Shaping a minibinder for an SCP domain protein

The target is an SCP domain-containing protein from Paracoccaceae, and the sequence shown may be just one domain of it.

Target: MKTISALALCGALVLSACASTTEVALGPDGKPLPQVYKIGPGQQSEVTYRLLDSVNTLRQAKGAAPLQLNSELTAAAATHARDMSVQNRPWHFGSDGSSPLLRVQRSGYGGKLKGELISETYQTELETLAAWMEQKDTRDIVLDPTATDLGFAWYQEPQGKIWWTVVTGAAGPMAVAGL

Starting binder: MKIRIYMFNAETGKAGLFVVEDDDDDSSSSSSSSSEEEEEARRYREYNRPAAEAYRRRLRRRQ

Backbone model:
């Protein structure tokens, strides 16, 4: 009888398997494991705009114009986030030898690449942004007043590790003209 | 807790790895961990050296 898996959890410990999904994972000794931040499939817009809005609040405080979410840069970021997980390497080359510039060009982005930010962590997008703001070289990419566009994506492995990627660009058909 | 953050700056061609403490008490992190972090940052720059070199060559060619 496996009602311990359904009803005992519901009544004795926590609101159980009926409404409360994945309340607590248990270790081999039966004790709760630490909670892992998980991004569900319905949360992608929420996470994306939470990061974007936070970036733009920080930019506004410095007098920089807000960044616009860009689908081409986001595609480049998403491809690289997955690729870093496949490689298990947090670096700027893709497994195909691509640089950040080549990936942005391949995405069809018409502007100029400004920078790429990466983190490999179990933490949230906002904790990751806070870490990027702690170091001048990463902070300068976030706050670069010449950037106009942001791409943002991540890949989360089943056990919870997240590969975060931001790509920033300076918009415009001007990059095609070479001016 | 330590957070590893990484960047590539397309204007300079610089790639970097930095380690950030999650607590704001930097005094506890100043001792032995800085040499391990420096070695890790050095390896990170080495991993990215080909991309950085190729980008800097393109930057010079545009000049």

The target's site comprises an exposed strand (L113 to T121), a loop (R89 to F93) and helical surfaces around L101 and from A131 to I141. The 63-residue binder faces it with two strands and a helix. Residues numbered above 63 are the target's, and all mutations are in the binder.

Every structure and outcome here is computed, with no laboratory measurement behind it. Each candidate is built from the best design so far, the incumbent, and compared with it.

1. What do N9->Q, E11->Y and R58->V do to the starting design? The modelled interface deteriorates sharply, and the candidate cannot be placed reliably. In the incumbent, N9 only grazes the target, helix residue R58 rests on L101, and loop residue E11 forms a salt bridge with target K114. Tyrosine cannot supply that charge pairing, which may contribute.

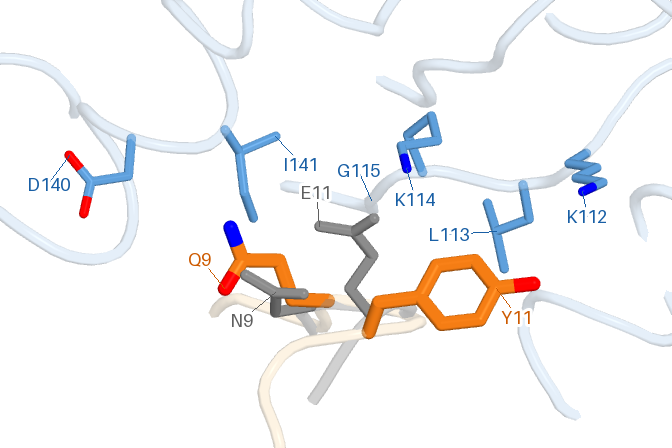
E11->Y and N9->Q near target K114 and I141, with old side chains gray, new ones orange and target residues blue. In every panel, a dashed line is a polar contact in that particular model; a bond that most other predictions lack is treated as absent in the text.

2. How does the pair N9->R and N48->Q fare? It is predicted to be tolerated, without a gain, so the incumbent stays. R9, on the first strand, hydrogen-bonds to the backbone of target D137. On the helix, Q48 gives up asparagine's packing and hydrogen bond at H92 to lie against W91 and F93. Gains and losses may roughly cancel.

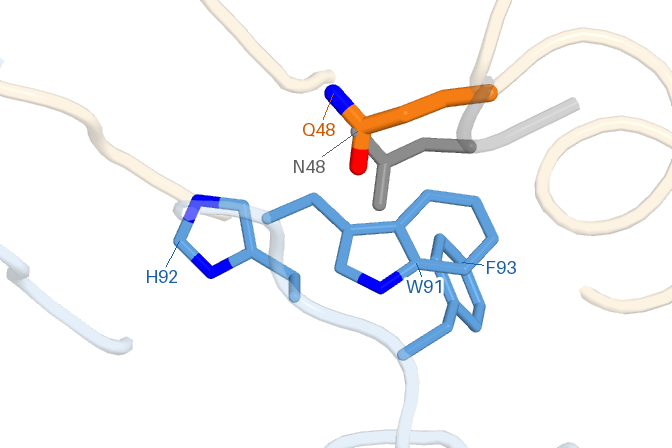
N48->Q beside target W91, H92 and F93.

3. What follows from A10->L, D22->V and Y44->R? They are predicted to destabilize the complex severely, leaving no dependable pose. Loop residue A10 normally nestles against target L113 and K114, pairing with the K114 backbone, where leucine might be too bulky. Valine cannot keep D22's hydrogen bond to Q123, and arginine removes the Y44 ring from W91 and H92. Any of these could matter.

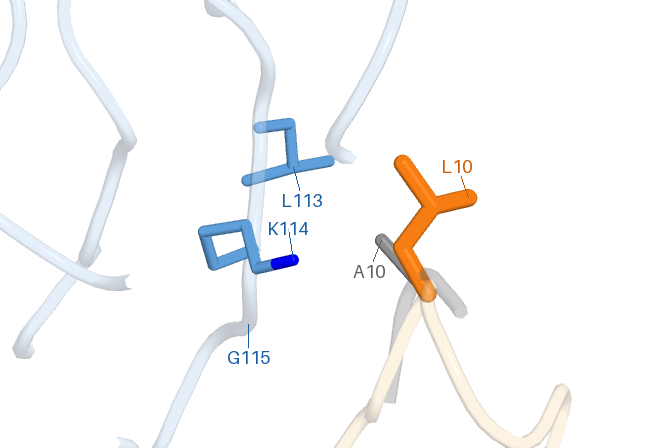
A10->L beside target L113, K114 and G115.

4. Where do M1->Q, Y6->E and P50->M leave the design? It ranks far worse, with its position on the target uncertain. The incumbent's M1 touches target Q123, and P50 touches F93. Y6, midway along the first strand, pairs with the I118 backbone and covers P90, I118 and S119. Glutamate plausibly suits that largely nonpolar patch poorly, though it is not tested alone.

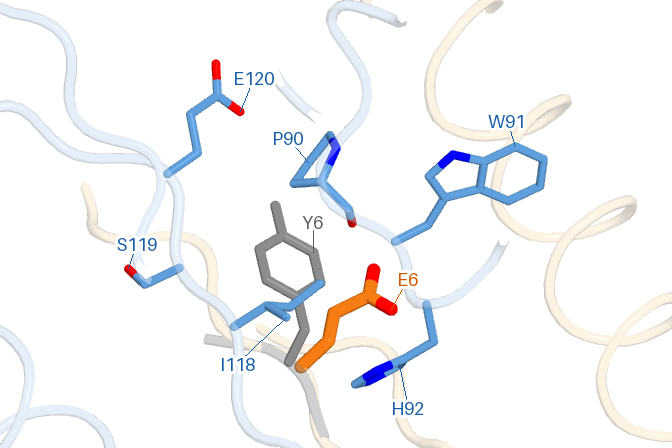
Y6->E among target P90, H92, I118 and S119.

5. What happens with I5->V, N48->Q and A51->F? The modelled interface improves, and all three mutations enter the new incumbent. On the first strand, V5 keeps isoleucine's contacts with target A131, W132 and T138 but leaves Q135. Q48 shifts from H92 to W91, while F51 offers F93 an aromatic ring in place of a methyl group. Binder F8 also reaches F93, and Y44 hydrogen-bonds to the P90 backbone. Fuller coverage of the target loop may explain the gain.

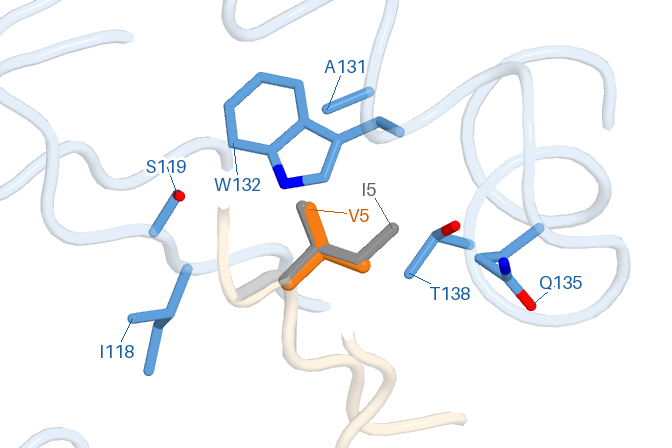
I5->V facing target A131, W132, Q135 and T138.

6. How does the new incumbent respond to F18->R and F51->M? The pair is predicted to be damaging. On the second strand, R18 keeps target Q135 but loses phenylalanine's contact with D137, forming no salt bridge despite the opposite charge. M51 touches F93 and G97, while binder F8 loses F93. Flat rings may fit these surfaces better than flexible chains do.

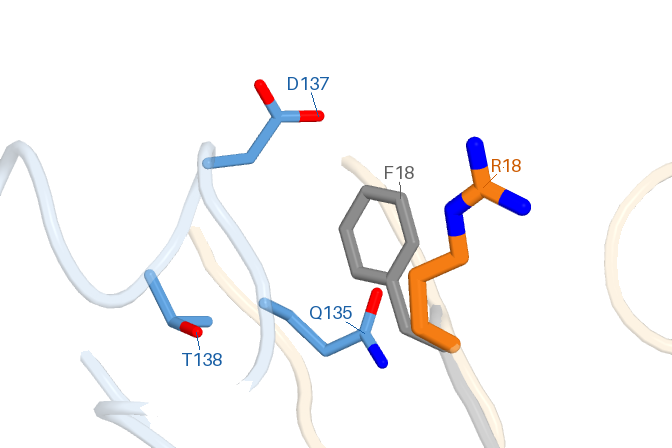
F18->R beside target Q135, D137 and T138.

7. What is the effect of Y6->W with E11->Y? The candidate ranks much worse, and no trustworthy pose emerges. Tryptophan may crowd the space tyrosine occupies by target P90 and I118, while E11's salt bridges, here to K112 and K114, become impossible. E11->Y also appears in candidate 1, but never alone, so the cause remains open.

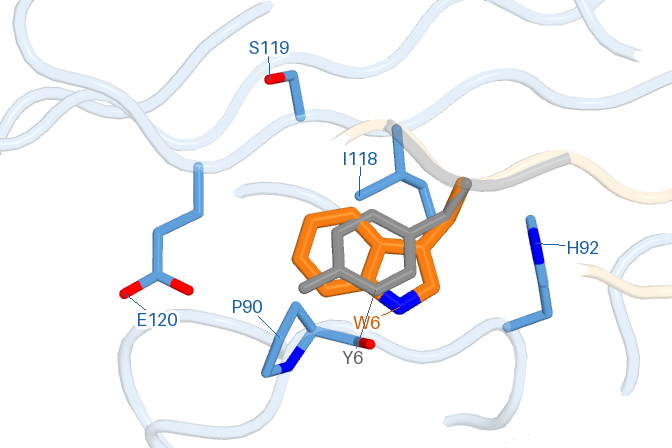
Y6->W near target P90, H92 and I118.

8. What comes of F8->H, V20->F and Q48->N? The modelled interface deteriorates badly, and the binder's placement becomes uncertain. In the incumbent, F8 pairs with the backbone of target E116 and sits among H92, F93 and P100, a setting that may disfavor the more polar histidine. Phenylalanine could overfill V20's place against A131, E134 and Q135. N48 merely restores the starting residue.

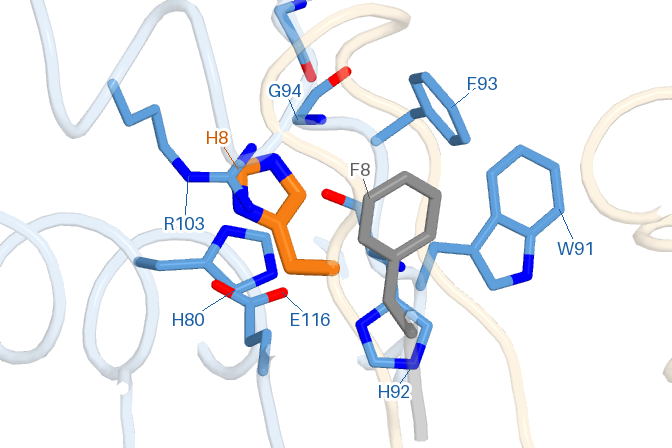
F8->H near target H92, F93 and E116, with the candidate overlaid on the earlier design's pose.

9. Do D25->P and A52->V make a difference? Together they are predicted to stabilize the complex, and both are carried forward. On the helix, A52 only brushes target F93, whereas the larger valine packs against it, a plausible source of the gain. Loop position 25 makes no lasting target contact as either residue, so any benefit from proline would presumably be indirect.

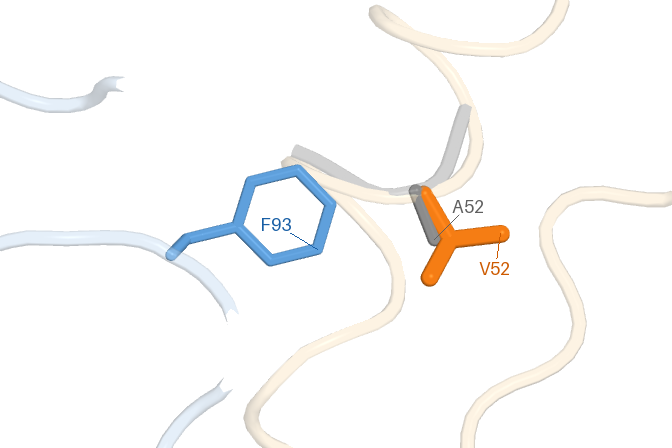
A52->V beside target F93.

10. What results from Y6->F, Y47->F and Q48->G? This candidate ranks far worse. F6 retains target P90 and I118 but loses S119, and F47 still lies on W91. Glycine forfeits Q48's packing on W91 and its hydrogen bond to the H92 backbone, and may loosen the helix. Neighboring helix residues suffer too: Y44 loses its bond to P90, and Y55 leaves L101.

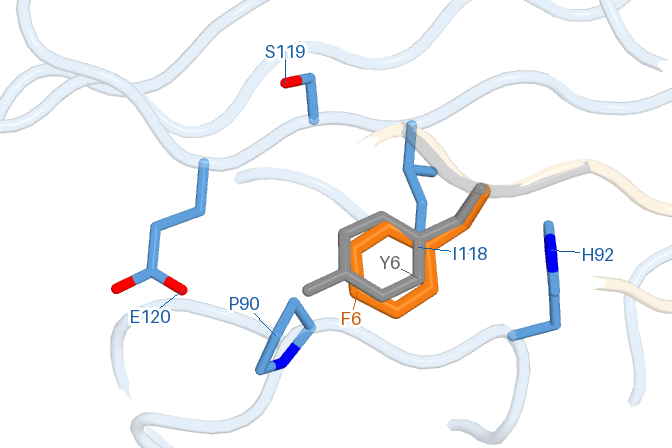
Y6->F near target P90, I118 and S119.

11. How do R4->F, V5->L and S30->D play out? They are predicted to be highly damaging, and the pose shifts. F4 keeps a backbone hydrogen bond to target S119 and adds pairing with E120, but L5 loses valine's contact with T138, and binder I3 leaves A131. Leucine, branching farther from the backbone, may sit less well here than valine or isoleucine. Loop position 30 stays clear of the target.

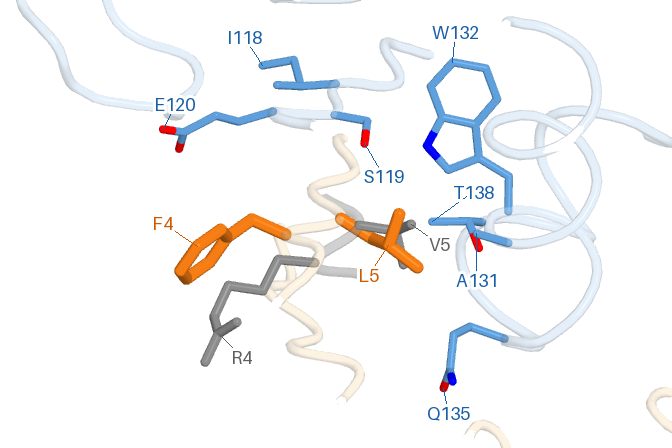
V5->L and R4->F near target S119, E120, A131 and T138.

12. What about F8->L, V20->A and E21->R? The modelled interface deteriorates. L8 preserves backbone pairing with target E116 and packing on H92 and P100, but misses F93. On the second strand, A20 retains A131 while losing E134 and Q135. R21 turns a glancing contact with E134 into a salt bridge, which apparently cannot offset the thinner packing.

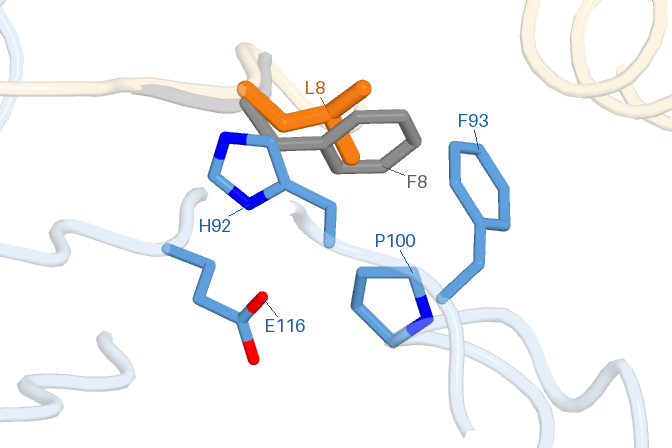
F8->L among target H92, F93, P100 and E116.

13. What do I3->T and F51->L bring? The candidate ranks worse. T3 still meets target A131 and L51 still meets F93, so the contacts at these positions do not explain the result. Both offer less nonpolar surface, however, and elsewhere Y6 loses S119 and Q48 loses its hydrogen bond to H92.

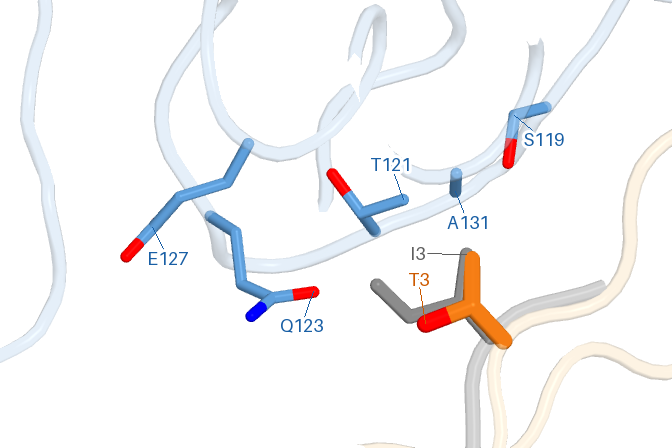
I3->T near target T121, Q123 and A131.

14. How does the complex take K14->H, Y44->H and Q48->R? They are predicted to destabilize it strongly. None of the new residues holds a steady target contact. Gone are K14's salt bridge from the second strand to D137, Y44's bond to the P90 backbone, and Q48's hold on W91 and H92. Binder Y47 and F51 now touch H92, seemingly without compensating.

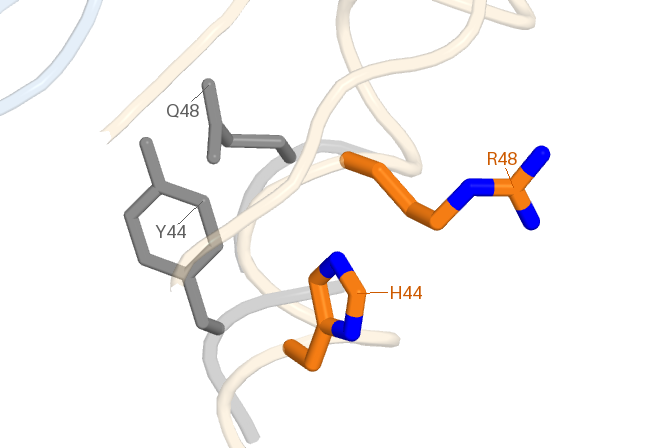
Q48->R and Y44->H, with the old binder overlaid on the new pose and no target residue near enough to draw.

15. What is the outcome of M7->K, Y44->W and Y47->D? The set is predicted to be advantageous and becomes the incumbent. On the first strand, K7 keeps methionine's backbone bond to target H92 and packing on D137 and T138. It loses I141 but takes over the D137 salt bridge from K14. W44 keeps the P90 hydrogen bond and spreads its larger ring over W91 and H92, while D47 leaves W91 and barely reaches R89. The tryptophan may replace the packing that Y47 provided.

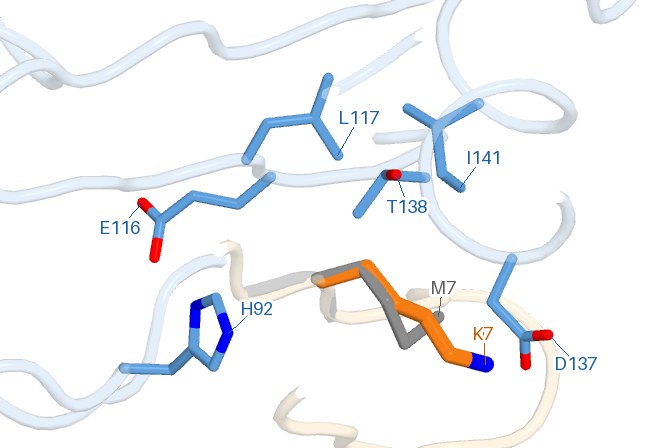
M7->K near target H92, D137, T138 and I141.

16. What changes with V5->I, K7->M and V52->L? The candidate ranks about the same, so the incumbent stands. I5 touches the same target residues as V5, and L52 stays on F93. M7 regains I141, while K14 resumes the salt bridge to D137. This suggests that candidate 15's gain does not depend on K7, and that either lysine can serve D137.

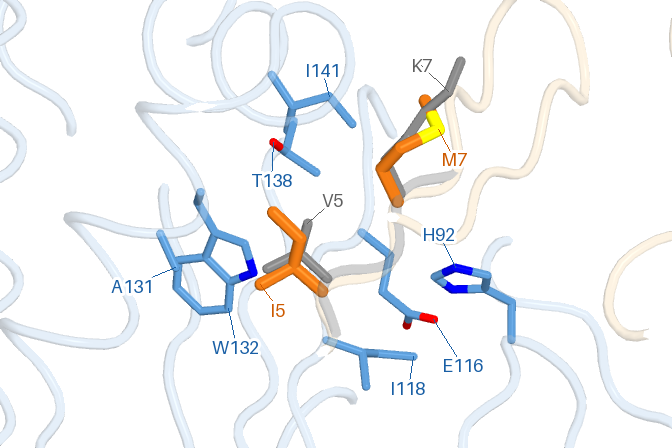
K7->M and V5->I near target H92, A131, W132, T138 and I141.

The best design overall is candidate 15, which ranks far better than the start and has a confidently predicted interface. It carries I5->V, M7->K, D25->P, Y44->W, Y47->D, N48->Q, A51->F and A52->V.

Final binder: MKIRVYKFNAETGKAGLFVVEDDDPDSSSSSSSSSEEEEEARRWREDQRPFVEAYRRRLRRRQ

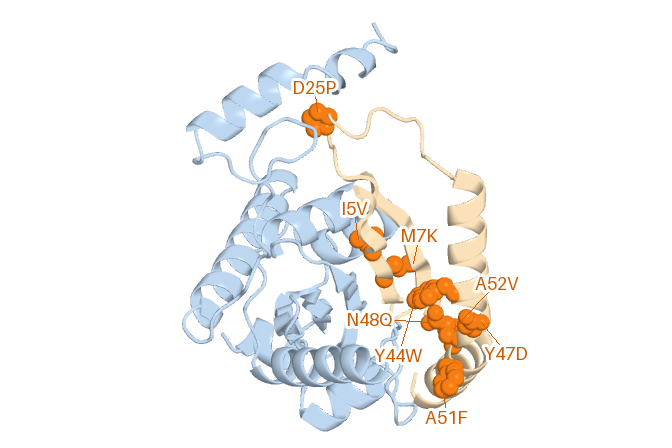
The whole final complex, with the target pale blue, the binder pale orange and side chains that differ from the start shown as orange spheres.

Because mutations come in groups, the preferences for individual positions are inferences. The predictions favor a binder strand that pairs with the backbone of target K114, E116 and I118. Along it and the adjoining loop, they favor isoleucine at 3, valine or isoleucine at 5, tyrosine at 6, phenylalanine at 8 and a small alanine at 10. E11 complements target K114, and a lysine at 7 or 14 complements D137. On the second strand, F18 and V20 cover the target surface from A131 to D137.

On the binder helix, the predictions favor broad coverage of target P90 to F93: a large aromatic at 44, glutamine at 48, phenylalanine at 51, and valine or leucine at 52, with Y55 resting on L101. They disfavor combinations that replace the rings at 6, 8, 18 or 51, remove the charge at 11, resize V20, or pull positions 44 and 48 away from the target loop.